Student: The target is a winged helix-turn-helix transcriptional regulator from Hamadaea.

Target sequence: MVSLSPMSTLAATREDLSAATVGETDADPSPRRPELELNVDARTATLLDAPIRFTRREFDLLLFLTQHAGICFTRLQLLRSVWGHEFSGERTVDVHVRRVRVKLAGFGPTVSTVHGFGYRLDDVDRVRIVHVR

Starting minibinder: QPELTPDEERLIARLVRLFRRFWRKEYQGPRLYELLRALREVARDIEEAKKTANEDGRIAYDILLSMANSAIARLEELAQ

Folding the sequences together gives this model.
């Protein structure tokens, strides 16, 4: 179940309303602030500063493609790399790509179809991979 | 089998562009009212498009509407 709450994303951000938050040091917005953040260690994601839920395989697929941005992968390569086997069938990859695209709703990076081959992640400047210590 | 029509893609792109302006706080002075009007307009268009959307389209439109309505509410608050 997708659980994006626009109220918690937009209206509830106290730092945006108070103006003076630690870590928000420059009021001149950079056009390059990533819209999507993937936390590898916590296995969590935020889209436009709001939590977004991906299933395990959706997260793994998006993370893998992000870590290899610009590289095209066949459906079989993605099954092997993300699912660890080929038993699920190639259509499983298509279903998960579709779910990721729907949940991103036009923001963040693009999971592009490379017709006749497979998938590639584009617009990597809109996503950031982070780690907790 | 994902099936966004070109009209649906344009509508989504319009909302995305407007919401990015909001998220980047590009609404000083009269631009606030321009952005508010544009968001209201696109939200109405999405509500109408949602009536005939398939399941994936409705999910995407629900997410986009939630974002638009939250931005509208925030901009209305700032306009006071």
């Amino acid at each position: 179940m997708v659980s994006l709450s626009p109220m918690s994303t937009l209206a509830a951000t106290r730092e945006d309303l108070s103006a003076a938050t630690v870590g928000e040091t420059d009021a001149d917005p950079s056009p390059r602030r990533p819209e999507l953040e993937l936390n590898v260690d916590a296995r969590t994601a935020t889209l436009l500063d709001a939590p977004i839920r991906f299933t395990r395989r959706e997260f793994d697929l998006l993370l893998f493609l992000t870590q290899h941005a610009g590289i095209c992968f066949t459906r079989l390569q993605l099954l092997r790399s993300v699912w660890g086997h080929e038993f699920s069938g190639e259509r499983t990859v298509d279903v998960h790509v579709r779910r990721v695209r729907v949940k991103l709703a036009g923001f963040g990076p693009t999971v592009s179809t490379v017709h006749g081959f497979g998938y590639r992640l584009d617009d990597v400047d809109r996503v950031r991979i982070v780690h907790v210590r | 089998q994902p099936e966004l029509t070109p009209d649906e893609e344009r509508l989504i792109a319009r909302l995305v562009r407007l919401f990015r302006r909001f998220w980047r706080k590009e609404y000083q002075g009269p631009r606030l009212y321009e952005l508010l009007r544009a968001l209201r307009e696109v939200a109405r268009d999405i509500e109408e498009a949602k009536k005939t959307a398939n399941e994936d389209g409705r999910i995407a439109y629900d997410i986009l509407l939630s974002m638009a309505n939250s931005a509208i509410a925030r901009l209305e608050e700032l306009a006071q």

All structures here are predicted, and every outcome comes from scoring their interfaces rather than from measurement.

What does R24F do to the binder?

Tutor: Arg24, in the binder's first helix, has no steady target partner. The edit underperforms in silico, so the starting design remains the baseline. The variant cannot be placed confidently on the target, which the old residue's contacts don't explain.

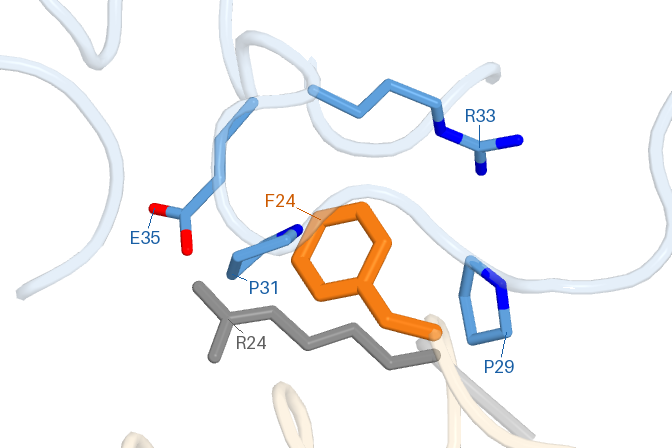
R24F is overlaid on the earlier pose near target Arg33 and Glu35, with the old side chain gray, the new one orange and target residues blue. These views use one predicted model apiece and draw its polar contacts as dashes; the text follows the consensus of the predictions, so the two can differ.

Student: What about L15A, where a first-helix leucine grazes target Phe107?

Tutor: The predicted effect is positive, and L15A joins the baseline. Ala15 makes no lasting contact, and the binder shifts. Removing bulk may let the helix settle better against the target.

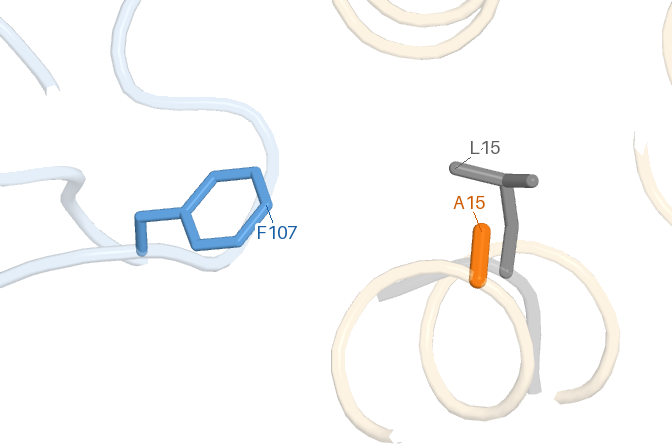
L15A is shown beside target Phe107.

Student: Nearby, binder Ile12 brushes target Ala105. How does I12L fare?

Tutor: It is about level by the score and is not kept. Leu12 lightly touches target Ala105 and Gly106 in a shifted pose. Exchanging similar hydrophobic side chains probably matters little at such a marginal contact.

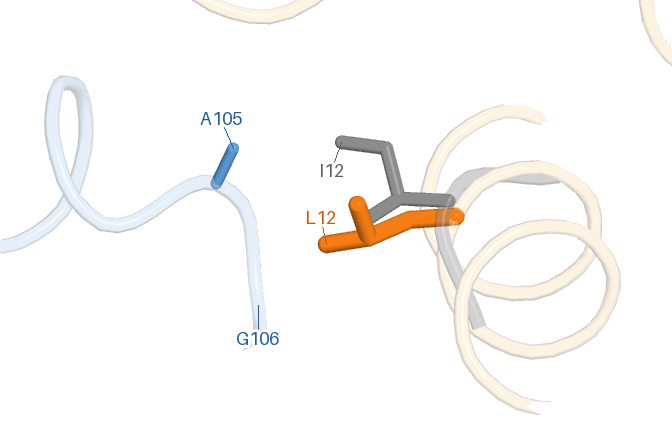
I12L appears near target Ala105 and Gly106, with the old binder overlaid on the new pose.

Student: And L4P+E9L+I12W+E77R?

Tutor: Of these, only Ile12 reaches the target, at Ala105. The combination is inferior by the score. The binder moves, with Trp12 against target Pro6 and Leu10, and Pro4 skimming target Leu4 and Thr9. Binder Val16, Ile63 and Leu64 lose target Gly106, Ala105 and Phe107, respectively. Loosening the hold on that loop may be the cost, though no single edit can be blamed.

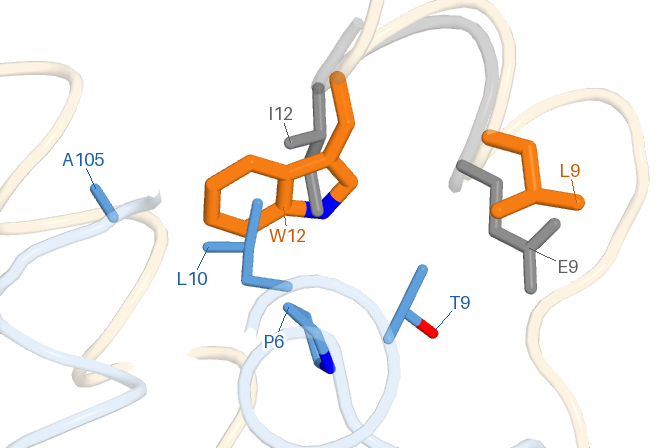
I12W and E9L appear with target Pro6, Thr9, Leu10 and Ala105, the old binder overlaid on the new pose.

Student: What does R20W+I63W replace?

Tutor: Binder Arg20 forms a salt bridge with target Glu35 and a hydrogen bond to the Gly106 backbone, while sitting near the like-charged Arg126. Ile63, in the binder's third helix, rests against target Lys103 and Ala105. The pair underperforms heavily in silico, with no reliable pose. Losing the salt bridge or crowding the interface with large rings could each contribute.

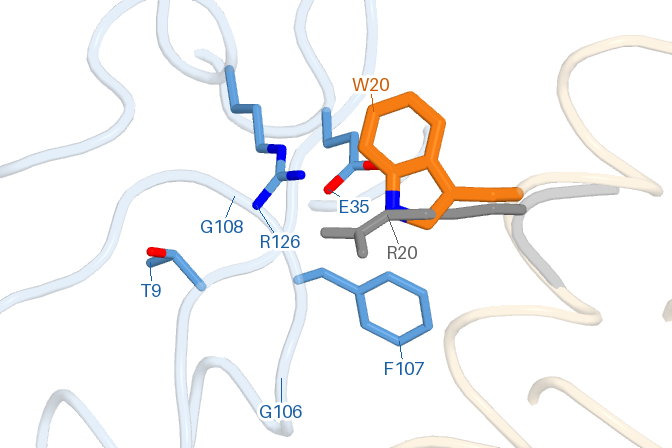
R20W is overlaid on the earlier pose near target Glu35, Gly106 and Arg126.

Student: How about I12L+R24W+K25M+E77Y?

Tutor: In the baseline, Ile12 grazes target Ala105, Arg24 lies near target Arg32, Lys25 brushes target Pro29, and Glu77 has no partner. The predicted effect is strongly negative, and no convincing placement emerges. Since I12L alone is neutral, suspicion falls on the other edits, which all trade charged residues for more hydrophobic ones.

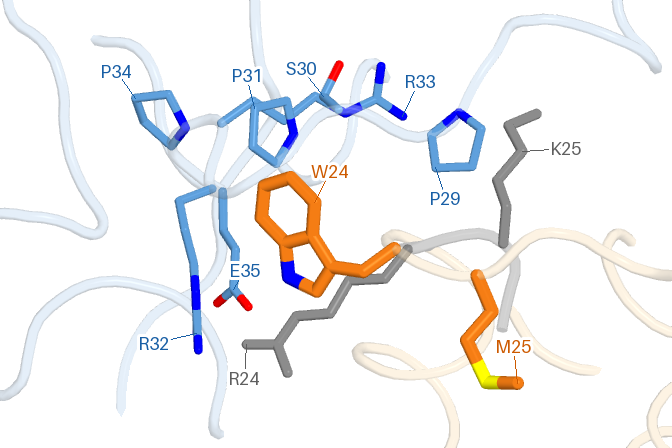
R24W and K25M are overlaid on the earlier pose beside target Pro29 through Glu35.

Student: What happens with V16I+R24K+L64P+R74K?

Tutor: Val16 sits against target Gly106 and Phe107, and Leu64 against target Ala105 and Phe107. Arg24 is near target Arg32, while Arg74 makes no steady contact. This variant is far inferior by the score and lacks a dependable pose. Proline plausibly disrupts the third helix, because it cannot donate a backbone hydrogen bond, but the trial doesn't isolate it.

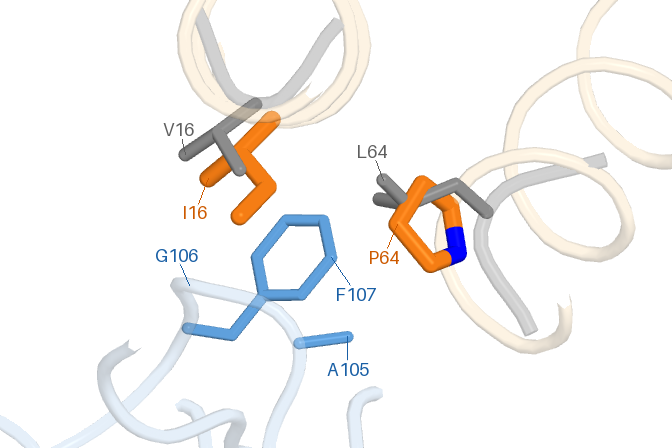
V16I and L64P are overlaid on the earlier pose by target Ala105, Gly106 and Phe107.

Student: And L64A alone, shortening that leucine beside target Ala105 and Phe107?

Tutor: It underperforms by a wide margin in silico. The pose shifts, and Ala64 has no steady contact. In this particular baseline, the leucine seems to supply packing that nothing else replaces.

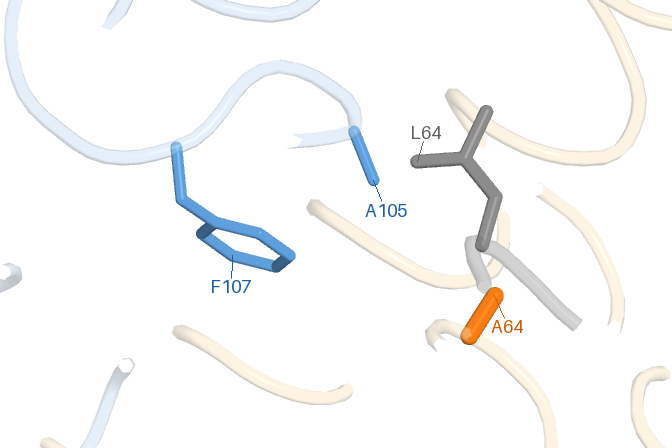
L64A is shown with target Ala105 and Phe107.

Student: E77Q removes a third-helix charge that has no regular target partner. Does it matter?

Tutor: The predicted effect is roughly neutral, so the baseline stands. Gln77 also stays out of contact, which probably explains the indifference. The pose shifts and binder Arg20 loses its hydrogen bond to target Gly106, suggesting that bond is dispensable.

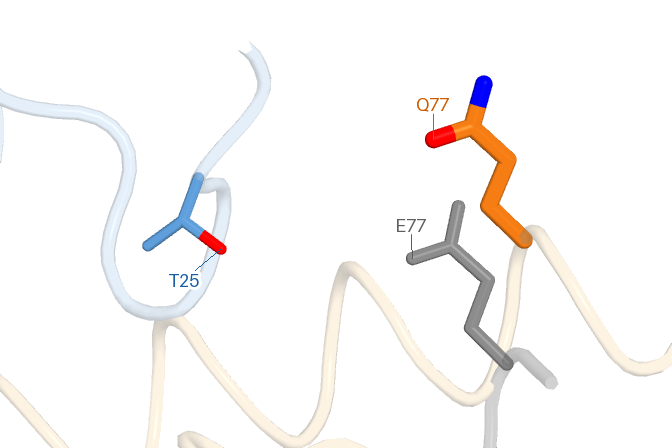
E77Q is shown with target Thr25.

Student: What about E9I+K25G+I59A+L78E?

Tutor: Ile59, in the third helix, leans on target Val102, and Lys25 skims target Pro29. Glu9 and Leu78 have no steady partners. The set is inferior by the score. In the shifted pose, Ala59 only just reaches Val102, Gly25 loses contact, and Ile9 brushes target Asp16. Thinner hydrophobic cover over Val102 is one possible cause.

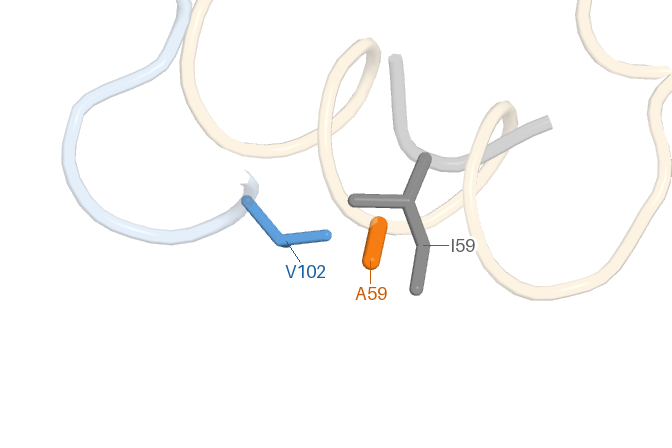
I59A is shown beside target Val102.

Student: E9F+L64F puts aromatic rings in place of the uninvolved Glu9 and the leucine touching target Ala105 and Phe107. What follows?

Tutor: A large negative predicted effect. Phe9 meets target Leu10, Thr13 and Leu17, while Phe64 keeps only Ala105. Binder Val16 loses target Gly106, and binder Phe19 loses target Leu48. The rings may draw the binder into a pose that sacrifices central packing for peripheral contacts.

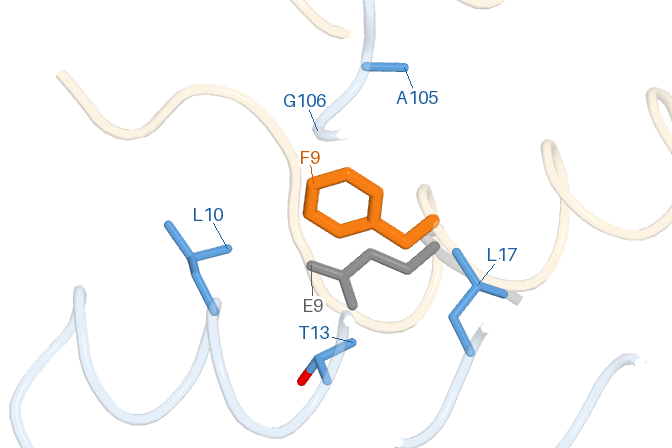
E9F appears with target Leu10, Thr13 and Leu17, the old binder overlaid on the new pose.

Student: How does Q1S+E3G+I12L+L64A fare?

Tutor: Gln1 grazes target Arg98, Glu3 has no steady partner, Ile12 brushes target Ala105, and Leu64 lies against target Ala105 and Phe107. The variant greatly outperforms the baseline in silico, and all four edits carry forward.

Their own contacts are light: Ser1 with target Arg98, Gly3 with target Arg98 and Val102, Leu12 with target Ala105, and Ala64 with target Phe107. But the binder repositions, bringing its Leu4, Ala60 and Arg20 against target Val102, Ala105 and Arg126, respectively. Alone, L64A is strongly negative and I12L neutral, so the gain appears to depend on context. Perhaps a small residue at 64 allows a closer fit when the binder's N-terminus also changes.

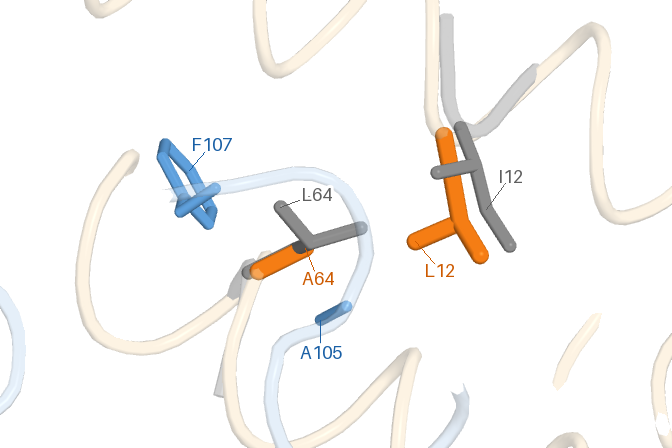
L64A and I12L appear with target Ala105 and Phe107, the old binder overlaid on the new pose.

Student: Binder Val16 still nestles against target Gly106 and Phe107. What does V16R do?

Tutor: By the score, it is far inferior. Arg16 keeps those neighbors and adds a hydrogen bond to the backbone of target Ala105. However, the pose shifts, separating binder Phe19 from target Leu48 and binder Ala60 from target Ala105. A long, charged side chain probably fits this nonpolar spot less well than compact valine.

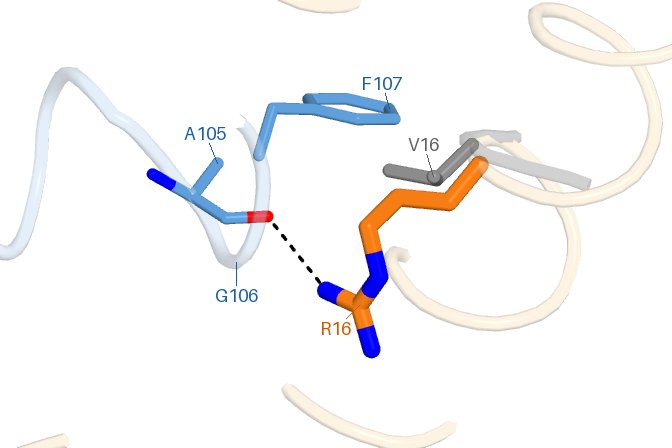
V16R appears with target Ala105, Gly106 and Phe107, the old binder overlaid on the new pose.

Student: And I63Q, at the isoleucine contacting target Lys103 and Ala105?

Tutor: The predicted effect is sharply negative. Gln63 lies against target Ile52 and Lys103. The shifted binder gains a salt bridge from its Glu55 to target Arg99, but its Leu4, Val16 and Phe19 lose target Val102, Gly106 and Leu48. A branched hydrophobic residue here likely helps keep both helices seated.

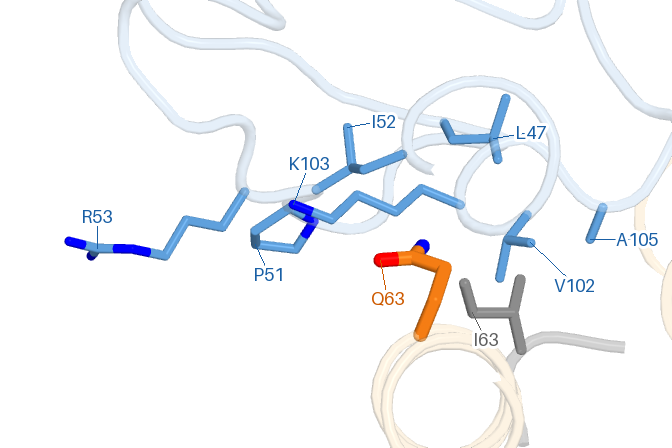
I63Q is shown among target Ile52, Lys103 and Ala105.

Student: What about R20P+K25G?

Tutor: Arg20 pairs with target Glu35 and lies along target Arg126, while Lys25 now grazes target Ala12. The variant underperforms severely in silico, and its placement is uncertain. Proline removes the salt bridge and may break the first helix, though glycine could also loosen the following loop.

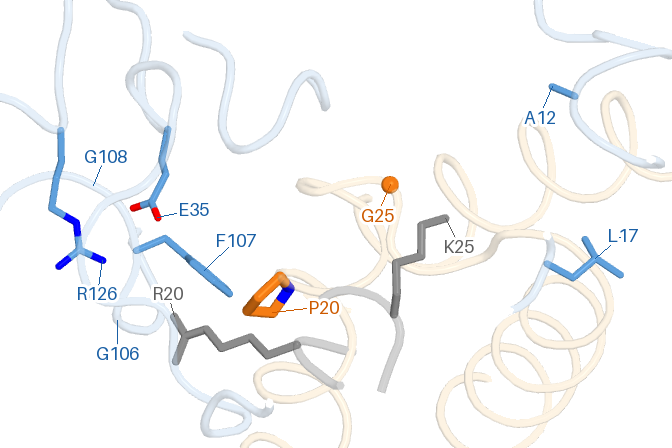
R20P and K25G are overlaid on the earlier pose near target Ala12, Glu35 and Arg126.

Student: What happens with W23R+A68I?

Tutor: Trp23, in the first helix, contacts target Leu10, Arg33 and Leu48 and hydrogen-bonds to the Arg33 backbone. Ala68, in the third, has no steady partner. The pair is superior by the score and enters the baseline. In a shifted pose, Arg23 retains the hydrogen bond and the Leu48 contact, while Ile68 stays off the target. Arginine's nonpolar stem and polar tip may suit this site, or Ile68 may help within the binder. The trial cannot separate them.

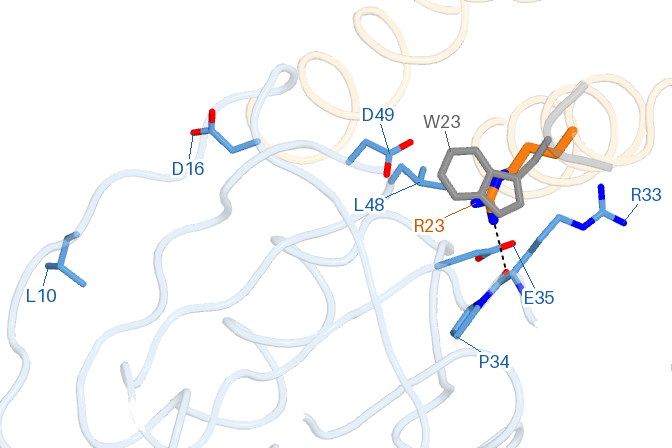
W23R is shown with target Leu10, Arg33 and Leu48.

Student: L12M+R23L changes that arginine, along with the leucine brushing target Ala105. How does it compare?

Tutor: It falls far below the baseline by the score. Met12 presses more fully on Ala105, but Leu23 lacks the hydrogen bond and only skims target Pro31, Glu35 and Leu48. Binder Leu4 and Ala60 both lose target Val102. Position 23 may need a hydrogen-bond donor, which tryptophan and arginine share, although Met12 could contribute to the drop.

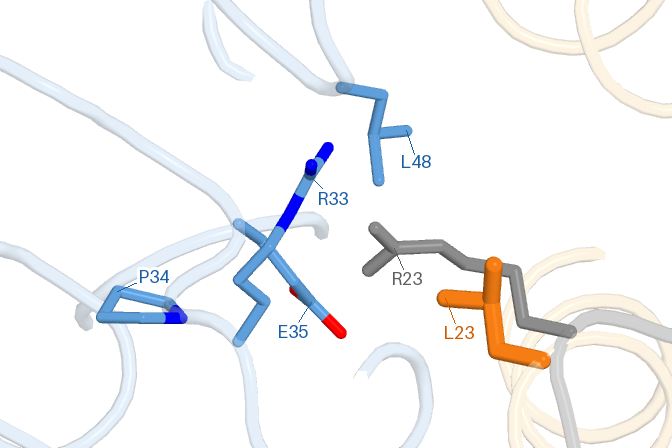
R23L is shown with target Arg33, Glu35 and Leu48.

Student: And L4Y+R24Y+D62Y+S66N?

Tutor: Only Leu4 has a steady contact, with target Val102. The set markedly underperforms in silico. Tyr4 keeps that contact, Tyr24 meets target Arg32, and Tyr62 and Asn66 find no partners. The pose shifts and binder Ala60 loses Val102, but the contacts don't readily explain so large a decline.

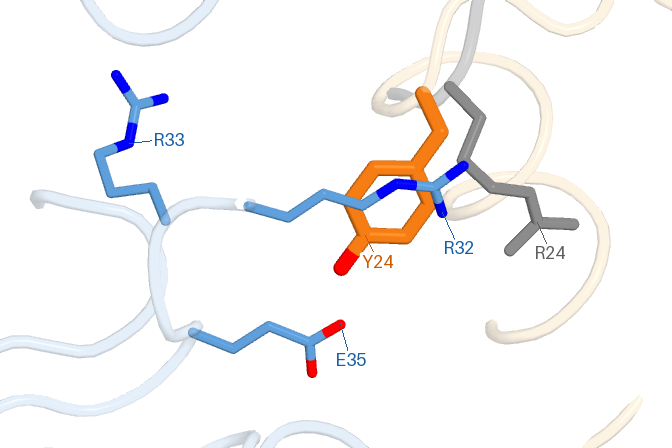
R24Y appears near target Arg32, Arg33 and Glu35, with the old binder overlaid on the new pose.

Student: Which design ranks highest overall?

Tutor: The one carrying Q1S+E3G+I12L+L15A+W23R+L64A+A68I. It is far superior to the start by the score, and its interface is confidently predicted.

Final sequence: SPGLTPDEERLLARAVRLFRRFRRKEYQGPRLYELLRALREVARDIEEAKKTANEDGRIAYDIALSMINSAIARLEELAQ

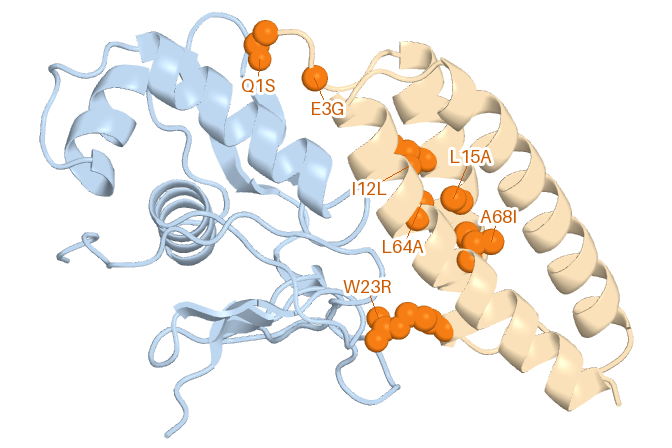
The final complex shows the target in pale blue and the binder in pale orange, with side chains that differ from the start as orange spheres.

Student: What does this target want from a binder?

Tutor: The predictions favor a hydrophobic center. Compact binder Val16 fits against target Gly106 and Phe107, while the larger Phe19 and Met67 of the binder cover target Leu48 and Phe107. Binder Leu4, Ile59 and Ala60 surround target Val102, and binder Ile63 spans target Lys103 and Ala105.

Around that center, they favor matched polar groups: positive binder Arg20 opposite target Glu35, negative binder Asp56 opposite target Arg98, and a donor at binder position 23 for the backbone of target Arg33. Alanine is favored at binder position 15, but at 64 only alongside its companion edits.

They argue against proline in the contacting helices, charged or polar replacements at 16 and 63, and aromatic residues at 24. Extra bulk at the edges also looks unfavorable when it pulls the binder away from target Leu48 and the Ala105 to Phe107 loop.